A binder at this site on molybdopterin-guanine dinucleotide biosynthesis protein A, from Rhodobacterales, faced a mixed chemical problem. It had to cover apolar side chains on β-strands while accommodating exposed backbone groups and acidic residues, which are costly to take out of water without a partner. The structures here were all modeled, so every effect on binding is a prediction rather than a measurement.

Target sequence: MPREVIRVAVVGVSHPPANKWAKRVVRPSALMAELPALDMGALMSEQGDVRAYYMGDHAVVLHSGETRHYIDNLRAMRPSLWVSCDGDEVRLVTADPYEGEAMASDPERVVEALAMPRAVVARIEAFIEAHHVHEEFHKRKRVPATSQHDPRAPRVLSDNEKWVQTRGKAGLPPKGAG

Starting minibinder, 78 residues: GDDEDEFLIIFQFRRDGEPVTVIVFASKELGEELLERLLEIVEKNPKLRLVSWQIVGDPEDREEIEEQIEELEEELRQ

Predicted complex (target, then binder):
């Protein structure tokens, strides 16, 4: 199955702990599509007791079988990437809101849903357009040798908006997307 | 709320192909100072090309801040 890899930079913010017994932690707080020339852990900015650190660049892997999930993400009020951490280290960045929700419900994981950079939105849109038809075509493969008259994506696409309307209306209300 | 009073803005520039990232910590009361600090950066580094920017947080005057940054972005292109 086709995959695409998008690299994103993670910025973490660290606030003073709530009390002297609490440990100071770094939480992923923003994503950047342009990768800075910095080492992991570099202090990027500081004001008072608040600090921003570079948490490295990380792969966002798109899977052609999950394009419906990416569509649901991009249609949400705030398209997001979910960042999972182990301590101060980023373990996973996903564009799949269902994977993100599953990680966030695990009490042993720290997961942040962060705004998706515009450049990443554009790349995910291109990936969806390149591969989403395959999912619809697979569902229609059980139709006999009359596929010439009903190739779901190409015919619908050339007929303008039927594919877009189906995608927009049939699968729009994501249950767990923020 | 408390979170609405504090936010940060991340600017990504390039200078001669080299990425440069500037993070500004701001509050609701620092919106105008934010523009002033940004203009100082641009004036001191006329070869900077702004690649992207984002506001992290949810300031009440987000749209005004965005408009100011967009005006600066246009000035950088000349």
């Amino acid at each position: 199955m086709p995959r695409e890899v998008i690299r994103v930079a993670v910025v973490g913010v660290s606030h003073p702990p709530a009390n002297k017994w609490a440990k100071r932690v770094v939480r992923p707080s923003a994503l950047m599509a342009e990768l800075p020339a910095l080492d992991m852990g570099a202090l990027m900015s500081e004001q008072g007791d608040v600090r921003a650190y570079y948490m490295g660049d990380h792969a966002v892997v798109l899977h052609s079988g999950e394009t419906r999930h990416y569509i649901d993400n991009l249609r949400a009020m705030r398209p997001s990437l979910w960042v999972s951490c182990d301590g101060d280290e980023v373990r996973l960045v996903t564009a799949d809101p269902y994977e993100g929700e599953a990680m966030a419900s695990d009490p042993e994981r720290v997961v942040e849903a962060l705004a998706m950079p515009r450049a990443v939105v554009a790349r995910i849109e291109a990936f969806i357009e390149a591969h989403h038809v395959h999912e619809e075509f697979h569902k229609r493969k059980r139709v006999p040798a009359t596929s010439q008259h009903d190739p779901r994506a190409p015919r619908v696409l050339s007929d303008n908006e039927k594919w877009v309307q189906t995608r927009g209306k049939a699968g729009l209300p994501p249950k767990g997307a923020g | 709320g408390d979170d609405e009073d504090e936010f940060l803005i991340i600017f990504q520039f390039r200078r001669d192909g080299e990425p440069v990232t500037v993070i500004v910590f701001a509050s609701k009361e620092l919106g105008e100072e934010l523009l002033e600090r940004l203009l100082e950066i641009v004036e001191k580094n006329p070869k900077l090309r702004l690649v992207s920017w984002q506001i992290v947080g949810d300031p009440e005057d987000r749209e005004e801040i965005e408009e100011q940054i967009e005006e600066l972005e246009e000035e950088l292109r000349q």

The binder met the target with three strands. Each mutant was built on the template, meaning the best design up to that point, and compared with it. Mutations were always in the binder.

The first mutant had methionine in place of both Glu6, a loop residue with no steady target contact, and Leu8, which grazed target Val13 from the first strand. Predicted binding was stronger, and this became the template. Met6 lay against target Val50 and Met8 against Val13, while binder Ile23 gained contact with target Val11. The flexible, apolar methionines probably suited these valines, though their contributions could not be separated.

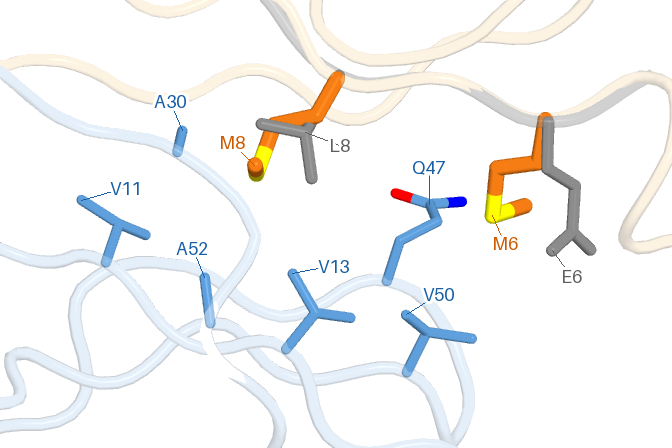
Methionine in place of Glu6 and Leu8 near target Val13 and Val50, with the old binder overlaid on the new pose, old side chains gray, new ones orange and target residues blue. Only one of the repeated predictions is pictured each time, with dashes for its possible hydrogen bonds; the text goes by what most predictions agree on, which may be fewer bonds.

Methionine in place of loop residue Asp58 came with tryptophan in place of Glu66, in the second helix. Neither acid had steadily touched the target. The pair was expected to reduce affinity. Met58 found no partner and Trp66 only brushed target Arg118. The pose shifted, adding contacts with target Val11 and Ala52 but losing those of binder Phe25 with target Glu46 and binder Val56 with target Ala30, apparently a poor trade.

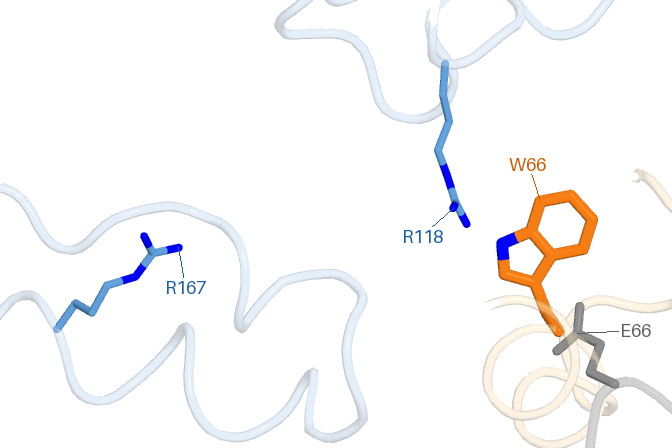
Tryptophan in place of Glu66, with target Arg118 and Arg167.

Leucine in place of Glu60, in a loop, and glutamate in place of Arg62, in the second helix, also changed residues without steady target contacts. This was predicted to be deleterious. The binder adopted a different pose, yet neither new residue engaged the target, so the contacts left the result unexplained.

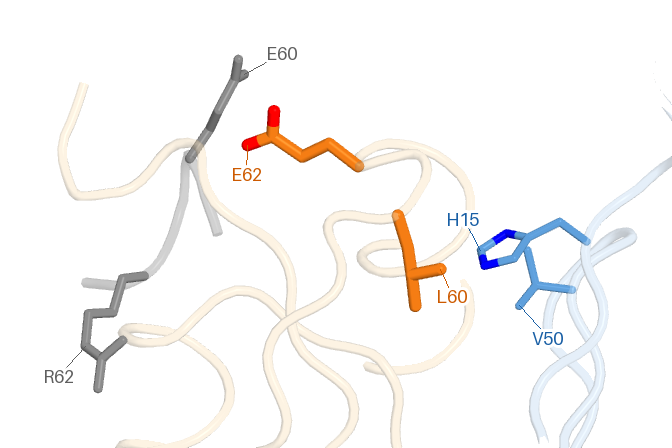
Leucine in place of Glu60 and glutamate in place of Arg62, with target His15 and Val50 and the old binder overlaid on the new pose.

Another mutant carried valine in place of Met8, which rested on target Val13, and leucine in place of Pro19, a second-strand residue that grazed target Leu35 and Ala37. Predicted binding was weaker. In a shifted pose, Leu19 pressed against target Glu34, Leu35 and Pro36, but Val8 hardly reached Val13. The extra contact may not have made up for a shorter side chain at position 8 or the loss of proline's rigidity.

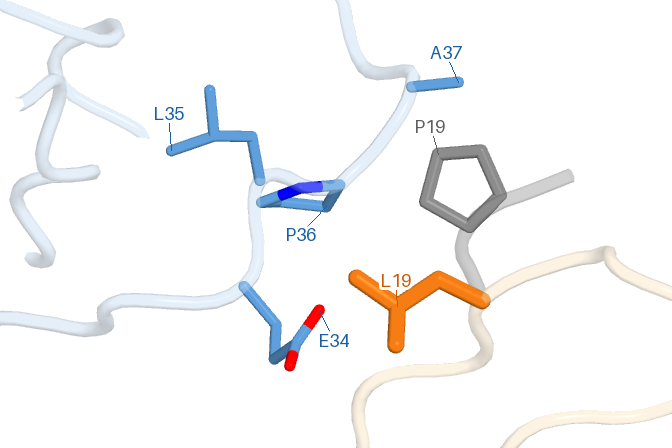
Leucine in place of Pro19, with target Glu34, Leu35, Pro36 and Ala37.

Gln12, in the first strand, touched target Met32 and Glu34 and hydrogen-bonded to the Glu34 backbone. Methionine in place of Gln12, with proline in place of the noncontacting Glu60, was predicted to be harmful. Met12 kept only the packing against Glu34. An apolar group may have suited this acidic neighbor poorly, or the proline may have strained its loop.

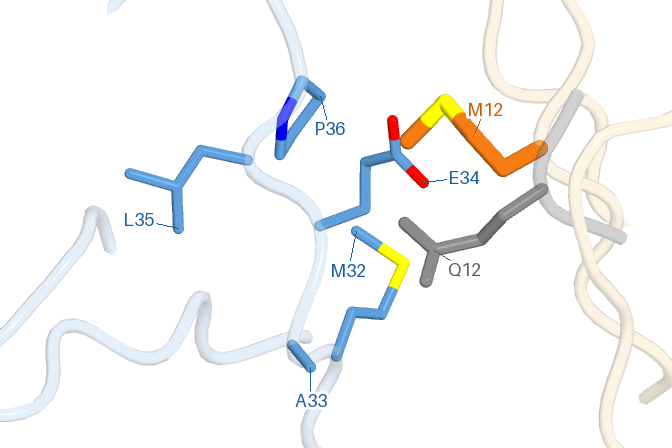
Methionine in place of Gln12, with target Met32, Glu34 and Leu35.

Serine in place of the same Gln12 was combined with valine in place of Gly31, which sat in the first helix without a steady target contact. These mutations were expected to enhance affinity, and the mutant became the template. Ser12 touched Glu34 alone, and Val31 made no steady contact. Serine lacked the backbone hydrogen bond just as methionine had, so that bond appeared dispensable. A small polar residue may have fitted better here, or valine may have steadied the helix.

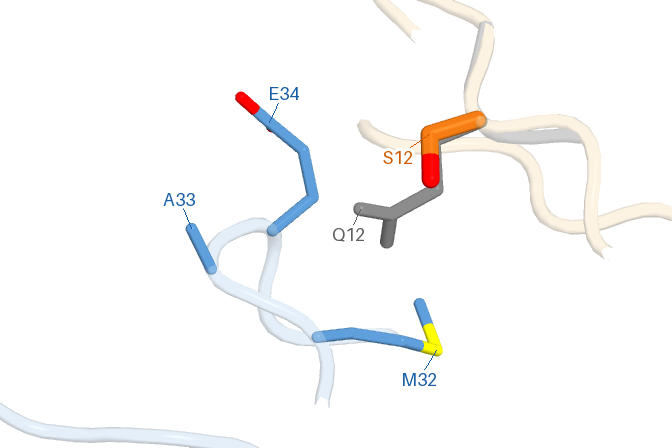
Serine in place of Gln12, with target Met32, Ala33 and Glu34.

In the third strand, Gln54 hydrogen-bonded to the backbone of target Leu31. Methionine in place of Gln54 was paired with isoleucine in place of Val20, a noncontacting residue in the second strand. Predicted binding was much weaker. The pose shifted, Ile20 stayed off the interface, and Met54 leaned on Leu31 without the hydrogen bond, plausibly leaving a backbone group unsatisfied.

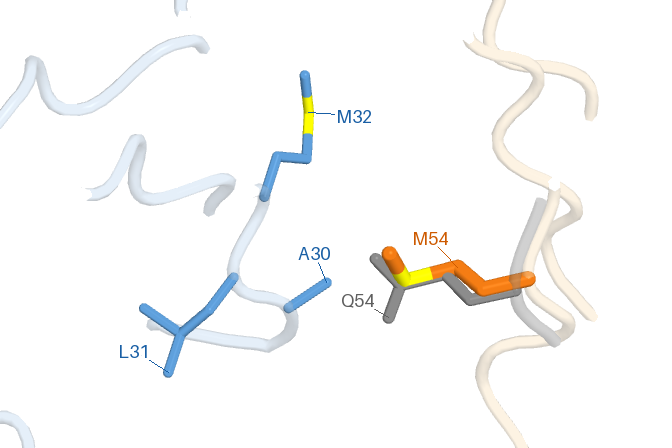
Methionine in place of Gln54, with target Ala30, Leu31 and Met32.

Threonine in place of Ile10 and histidine in place of Arg14 altered first-strand residues that had, respectively, covered target Met32 and formed a salt bridge with target Glu34. The combination was predicted to be strongly deleterious. The complex could not be modeled reliably. Threonine offers less apolar surface, and histidine is shorter than arginine and mostly uncharged, so either could have been responsible.

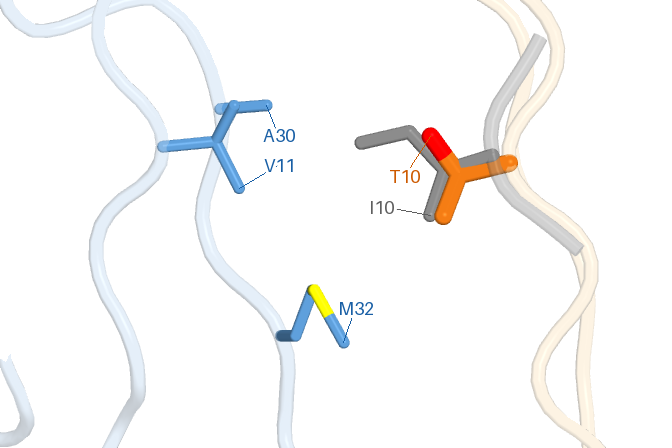
Threonine in place of Ile10, overlaid on the template's pose, with target Val11, Ala30 and Met32.

Methionine in place of Gln54, the partner of the target's Leu31 backbone, appeared again with leucine in place of the noncontacting Arg62. This was expected to reduce affinity sharply. Met54 now lay on target Met32, and Leu62 made no steady contact. A large loss alongside a different second mutation strengthened the inference that methionine could not stand in for this glutamine.

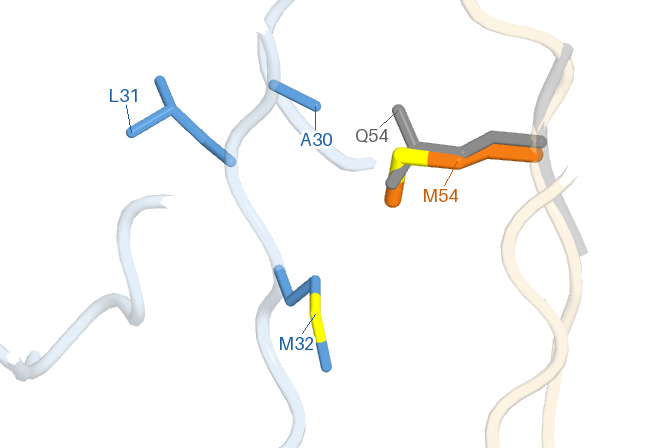
Methionine in place of Gln54, beside target Ala30, Leu31 and Met32.

Asparagine in place of Met8 and glutamate in place of Arg14 changed the residues contacting target Val13 and Glu34. Predicted binding was far weaker, and no dependable pose emerged. Both mutations looked chemically mismatched, one offering a polar amide to an apolar patch and the other an acid to an acid.

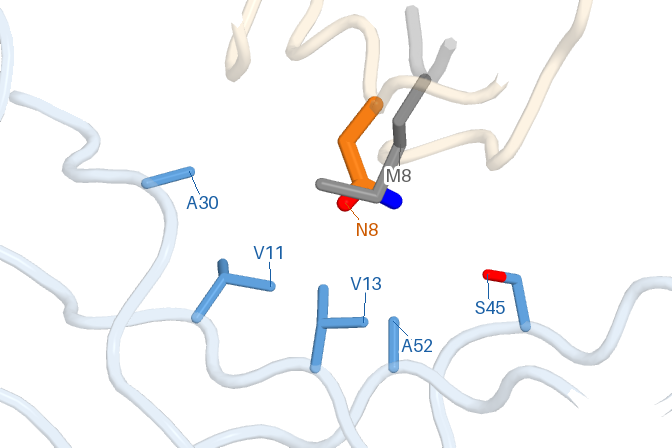
Asparagine in place of Met8, with target Val11, Val13 and Ala30.

Leucine in place of Ile10, which covered target Met32, was tested with tyrosine in place of Ser12, which touched target Glu34. The mutant was expected to reduce affinity greatly, and its placement was uncertain. Tyrosine may have crowded the space beside Glu34, while leucine lacks the β-branching that suits isoleucine to a strand.

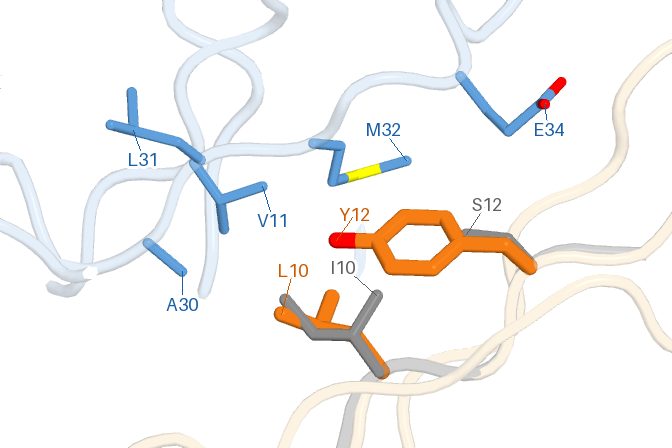
Leucine in place of Ile10 and tyrosine in place of Ser12, overlaid on the template's pose, with target Met32 and Glu34.

Phenylalanine in place of Ile10, on target Met32, accompanied threonine in place of Gln54, at the target's Leu31 backbone. Together they were predicted to be very harmful. Thr54 kept the hydrogen bond, and Phe10 reached target Val11, Met32 and Met44. However, the pose shifted, binder Thr21 lost both methionines and binder Pro19 lost target Leu35, despite a new salt bridge between binder Glu73 and target Arg118. The ring may have displaced its neighbors, and keeping the hydrogen bond was evidently not enough.

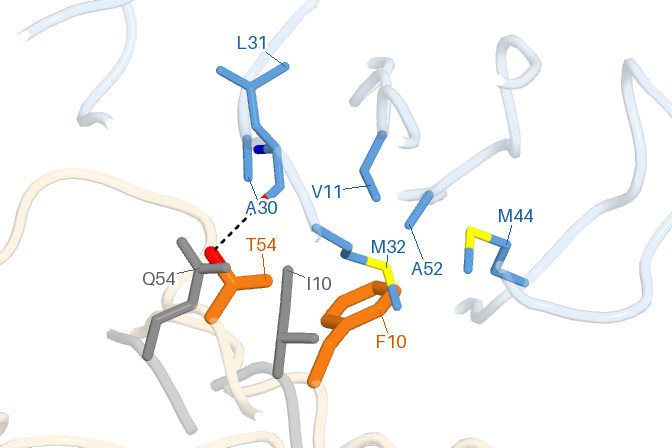
Phenylalanine in place of Ile10 and threonine in place of Gln54, with target Val11, Leu31, Met32 and Met44.

Phe25, in the second strand, spread over target Ser45, Glu46, Gln47, Val50 and Ala52. Asparagine in place of Phe25, with lysine in place of the hydrogen-bonding Gln54, gave much weaker predicted binding. No trustworthy pose was obtained. A small amide probably could not cover the ring's broad footprint, though the lysine may also have contributed.

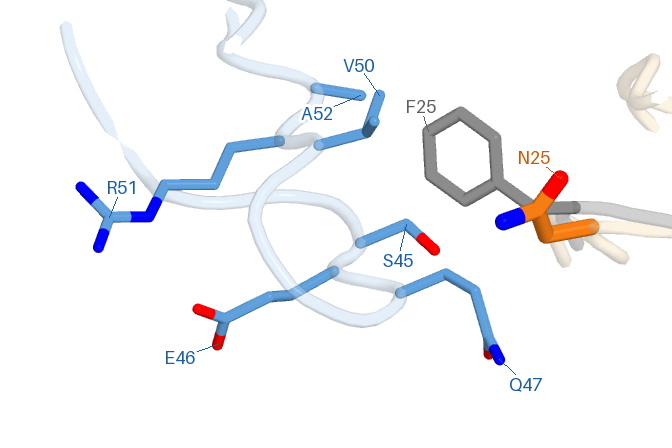
Asparagine in place of Phe25, overlaid on the template's pose, with target Ser45, Gln47, Val50 and Ala52.

Ile23, also in the second strand, contacted target Val11, Met44 and Ser45 and made a backbone hydrogen bond to Ser45. Phenylalanine in place of Ile23 came with isoleucine in place of Met8, the partner of target Val13. This was predicted to be highly deleterious. The pose moved and the hydrogen bond disappeared. Phe23 added target Ala52, which binder Phe25 lost, and Ile8 scarcely touched Val13. The ring may have been too bulky to let the strands pair.

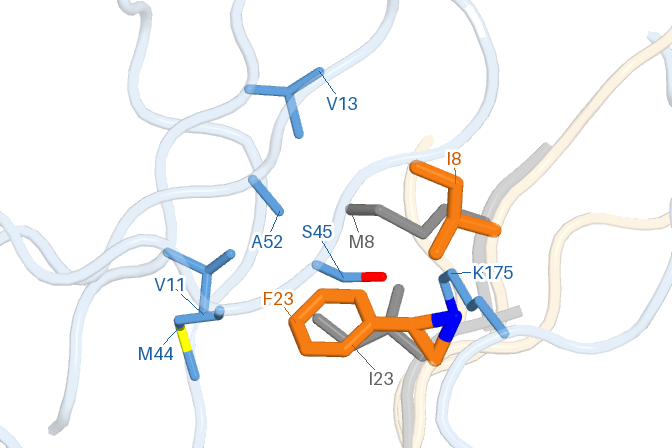
Phenylalanine in place of Ile23 and isoleucine in place of Met8, with target Val11, Val13, Met44 and Ser45 and the old binder overlaid on the new pose.

Asparagine in place of Ile23 and lysine in place of Phe25 changed both residues lying against target Ser45 and its neighbors. They were expected to reduce affinity severely. The model gave no reliable arrangement, probably because polar and charged groups were poor cover for target Val11, Met44, Val50 and Ala52.

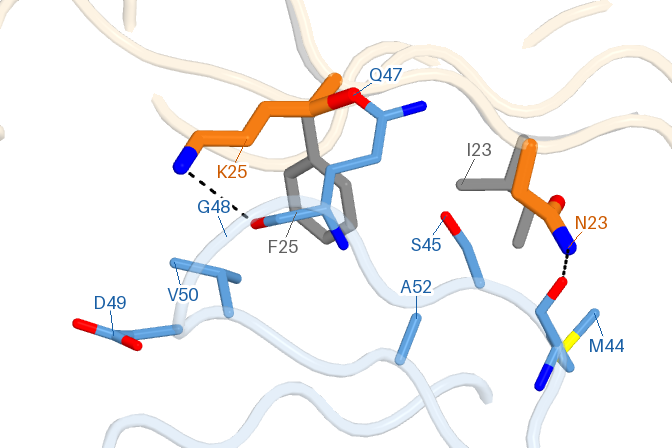
Asparagine in place of Ile23 and lysine in place of Phe25, with target Met44, Ser45, Val50 and Ala52.

Isoleucine in place of the noncontacting Val20 returned with asparagine in place of Gln54, at the target's Leu31 backbone. Predicted binding was much weaker. Ile20 again made no steady contact, and Asn54 only skimmed Leu31, with no hydrogen bond. Asparagine kept the amide but was one methylene shorter, suggesting that geometry mattered as well as polarity, although Ile20 could have shared the blame.

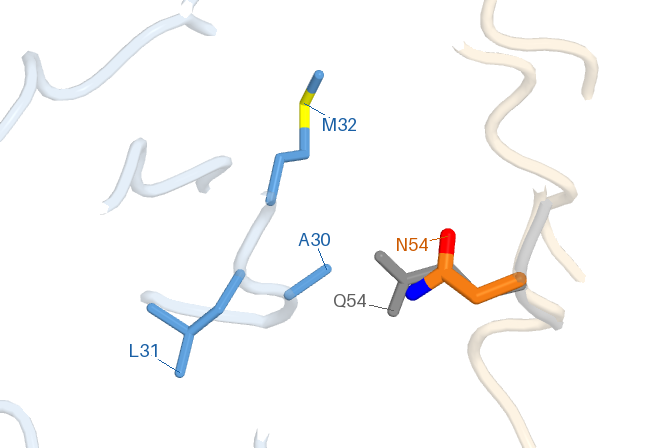
Asparagine in place of Gln54, with target Ala30, Leu31 and Met32.

Tyrosine in place of Thr21, which touched target Met32 and Met44 from the second strand, was joined by leucine in place of Phe25, which covered the patch around target Val50. The pair was predicted to be harmful. In a shifted pose, Tyr21 added target Pro36 and Leu38, while Leu25 gained target Arg51 but lost Gln47 and Ala52. The loss was milder than in the mutants with polar residues at position 25, consistent with leucine partly replacing the ring.

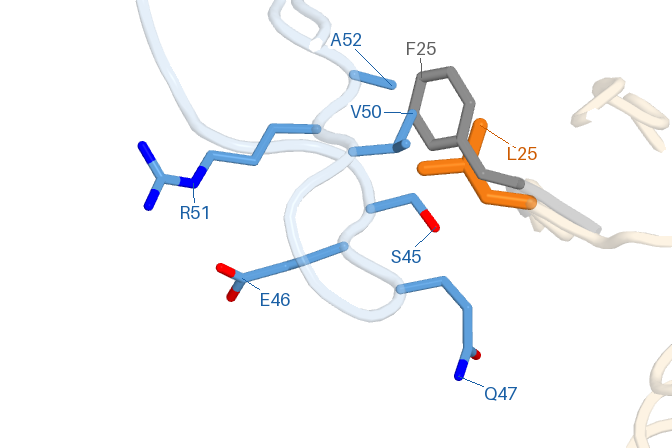
Leucine in place of Phe25, with target Ser45, Gln47, Val50 and Ala52 and the old binder overlaid on the new pose.

Isoleucine in place of Pro19, by now resting on target Leu35, was combined with threonine in place of Ile23, on target Val11, Met44 and Ser45. Predicted binding was far weaker, with no credible pose. Threonine kept the β-branch but gave up apolar bulk, a plausible cause, though removing the proline may also have mattered.

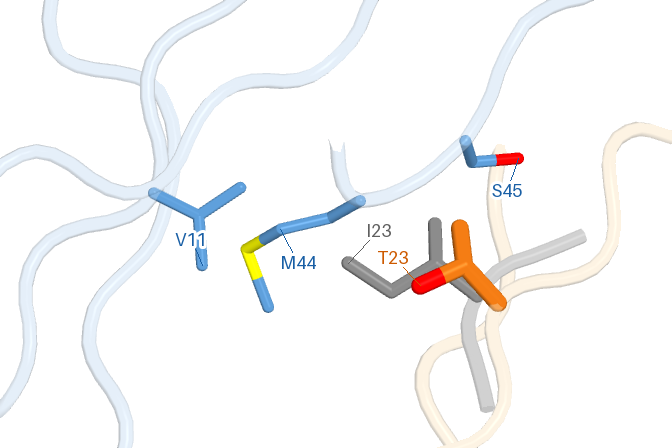
Threonine in place of Ile23, overlaid on the template's pose, with target Val11, Met44 and Ser45.

The best design overall carried methionine in place of Glu6 and Leu8, serine in place of Gln12 and valine in place of Gly31. Its interface was modeled with confidence, and its predicted binding was much stronger than that of the starting design.

Final sequence: GDDEDMFMIIFSFRRDGEPVTVIVFASKELVEELLERLLEIVEKNPKLRLVSWQIVGDPEDREEIEEQIEELEEELRQ

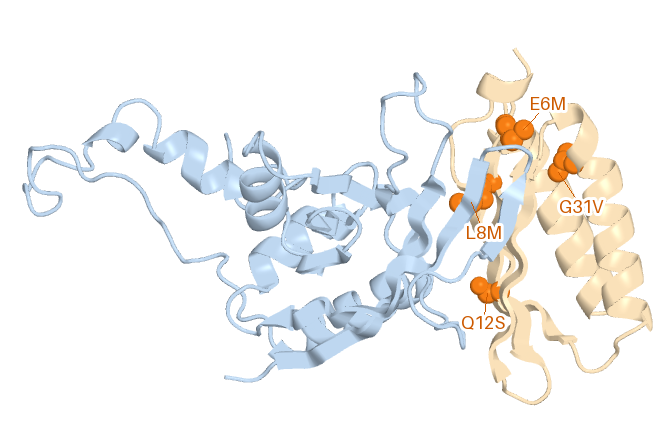
The final complex, with the target pale blue, the binder pale orange and side chains that differ from the start as orange spheres.

Because mutations came in pairs, individual preferences remained inferences. The predictions favored an apolar center of closely matched shapes: binder Met8 reaching target Val13, Ile10 on target Met32, Ile23 on target Val11 and Met44 with its backbone bonded to Ser45, and the Phe25 ring over target Val50 and Ala52. Binder Pro19, Thr21 and Val56 extended this surface onto target Leu35, the methionines and Ala30. At the polar edge, they favored a small Ser12 and a positive Arg14 beside target Glu34, and Gln54 at the target's Leu31 backbone. Binder Met6 and Val31 were retained without steady contacts in the final model.

The predictions disfavored polar residues at binder positions 8, 10, 23 and 25, shorter branched residues at 8, aromatic rings at 10, 12 and 23, and replacement of Arg14 or Gln54. Larger side chains that added contacts while shifting the pose were also disfavored, as this site seemed to reward fit over bulk.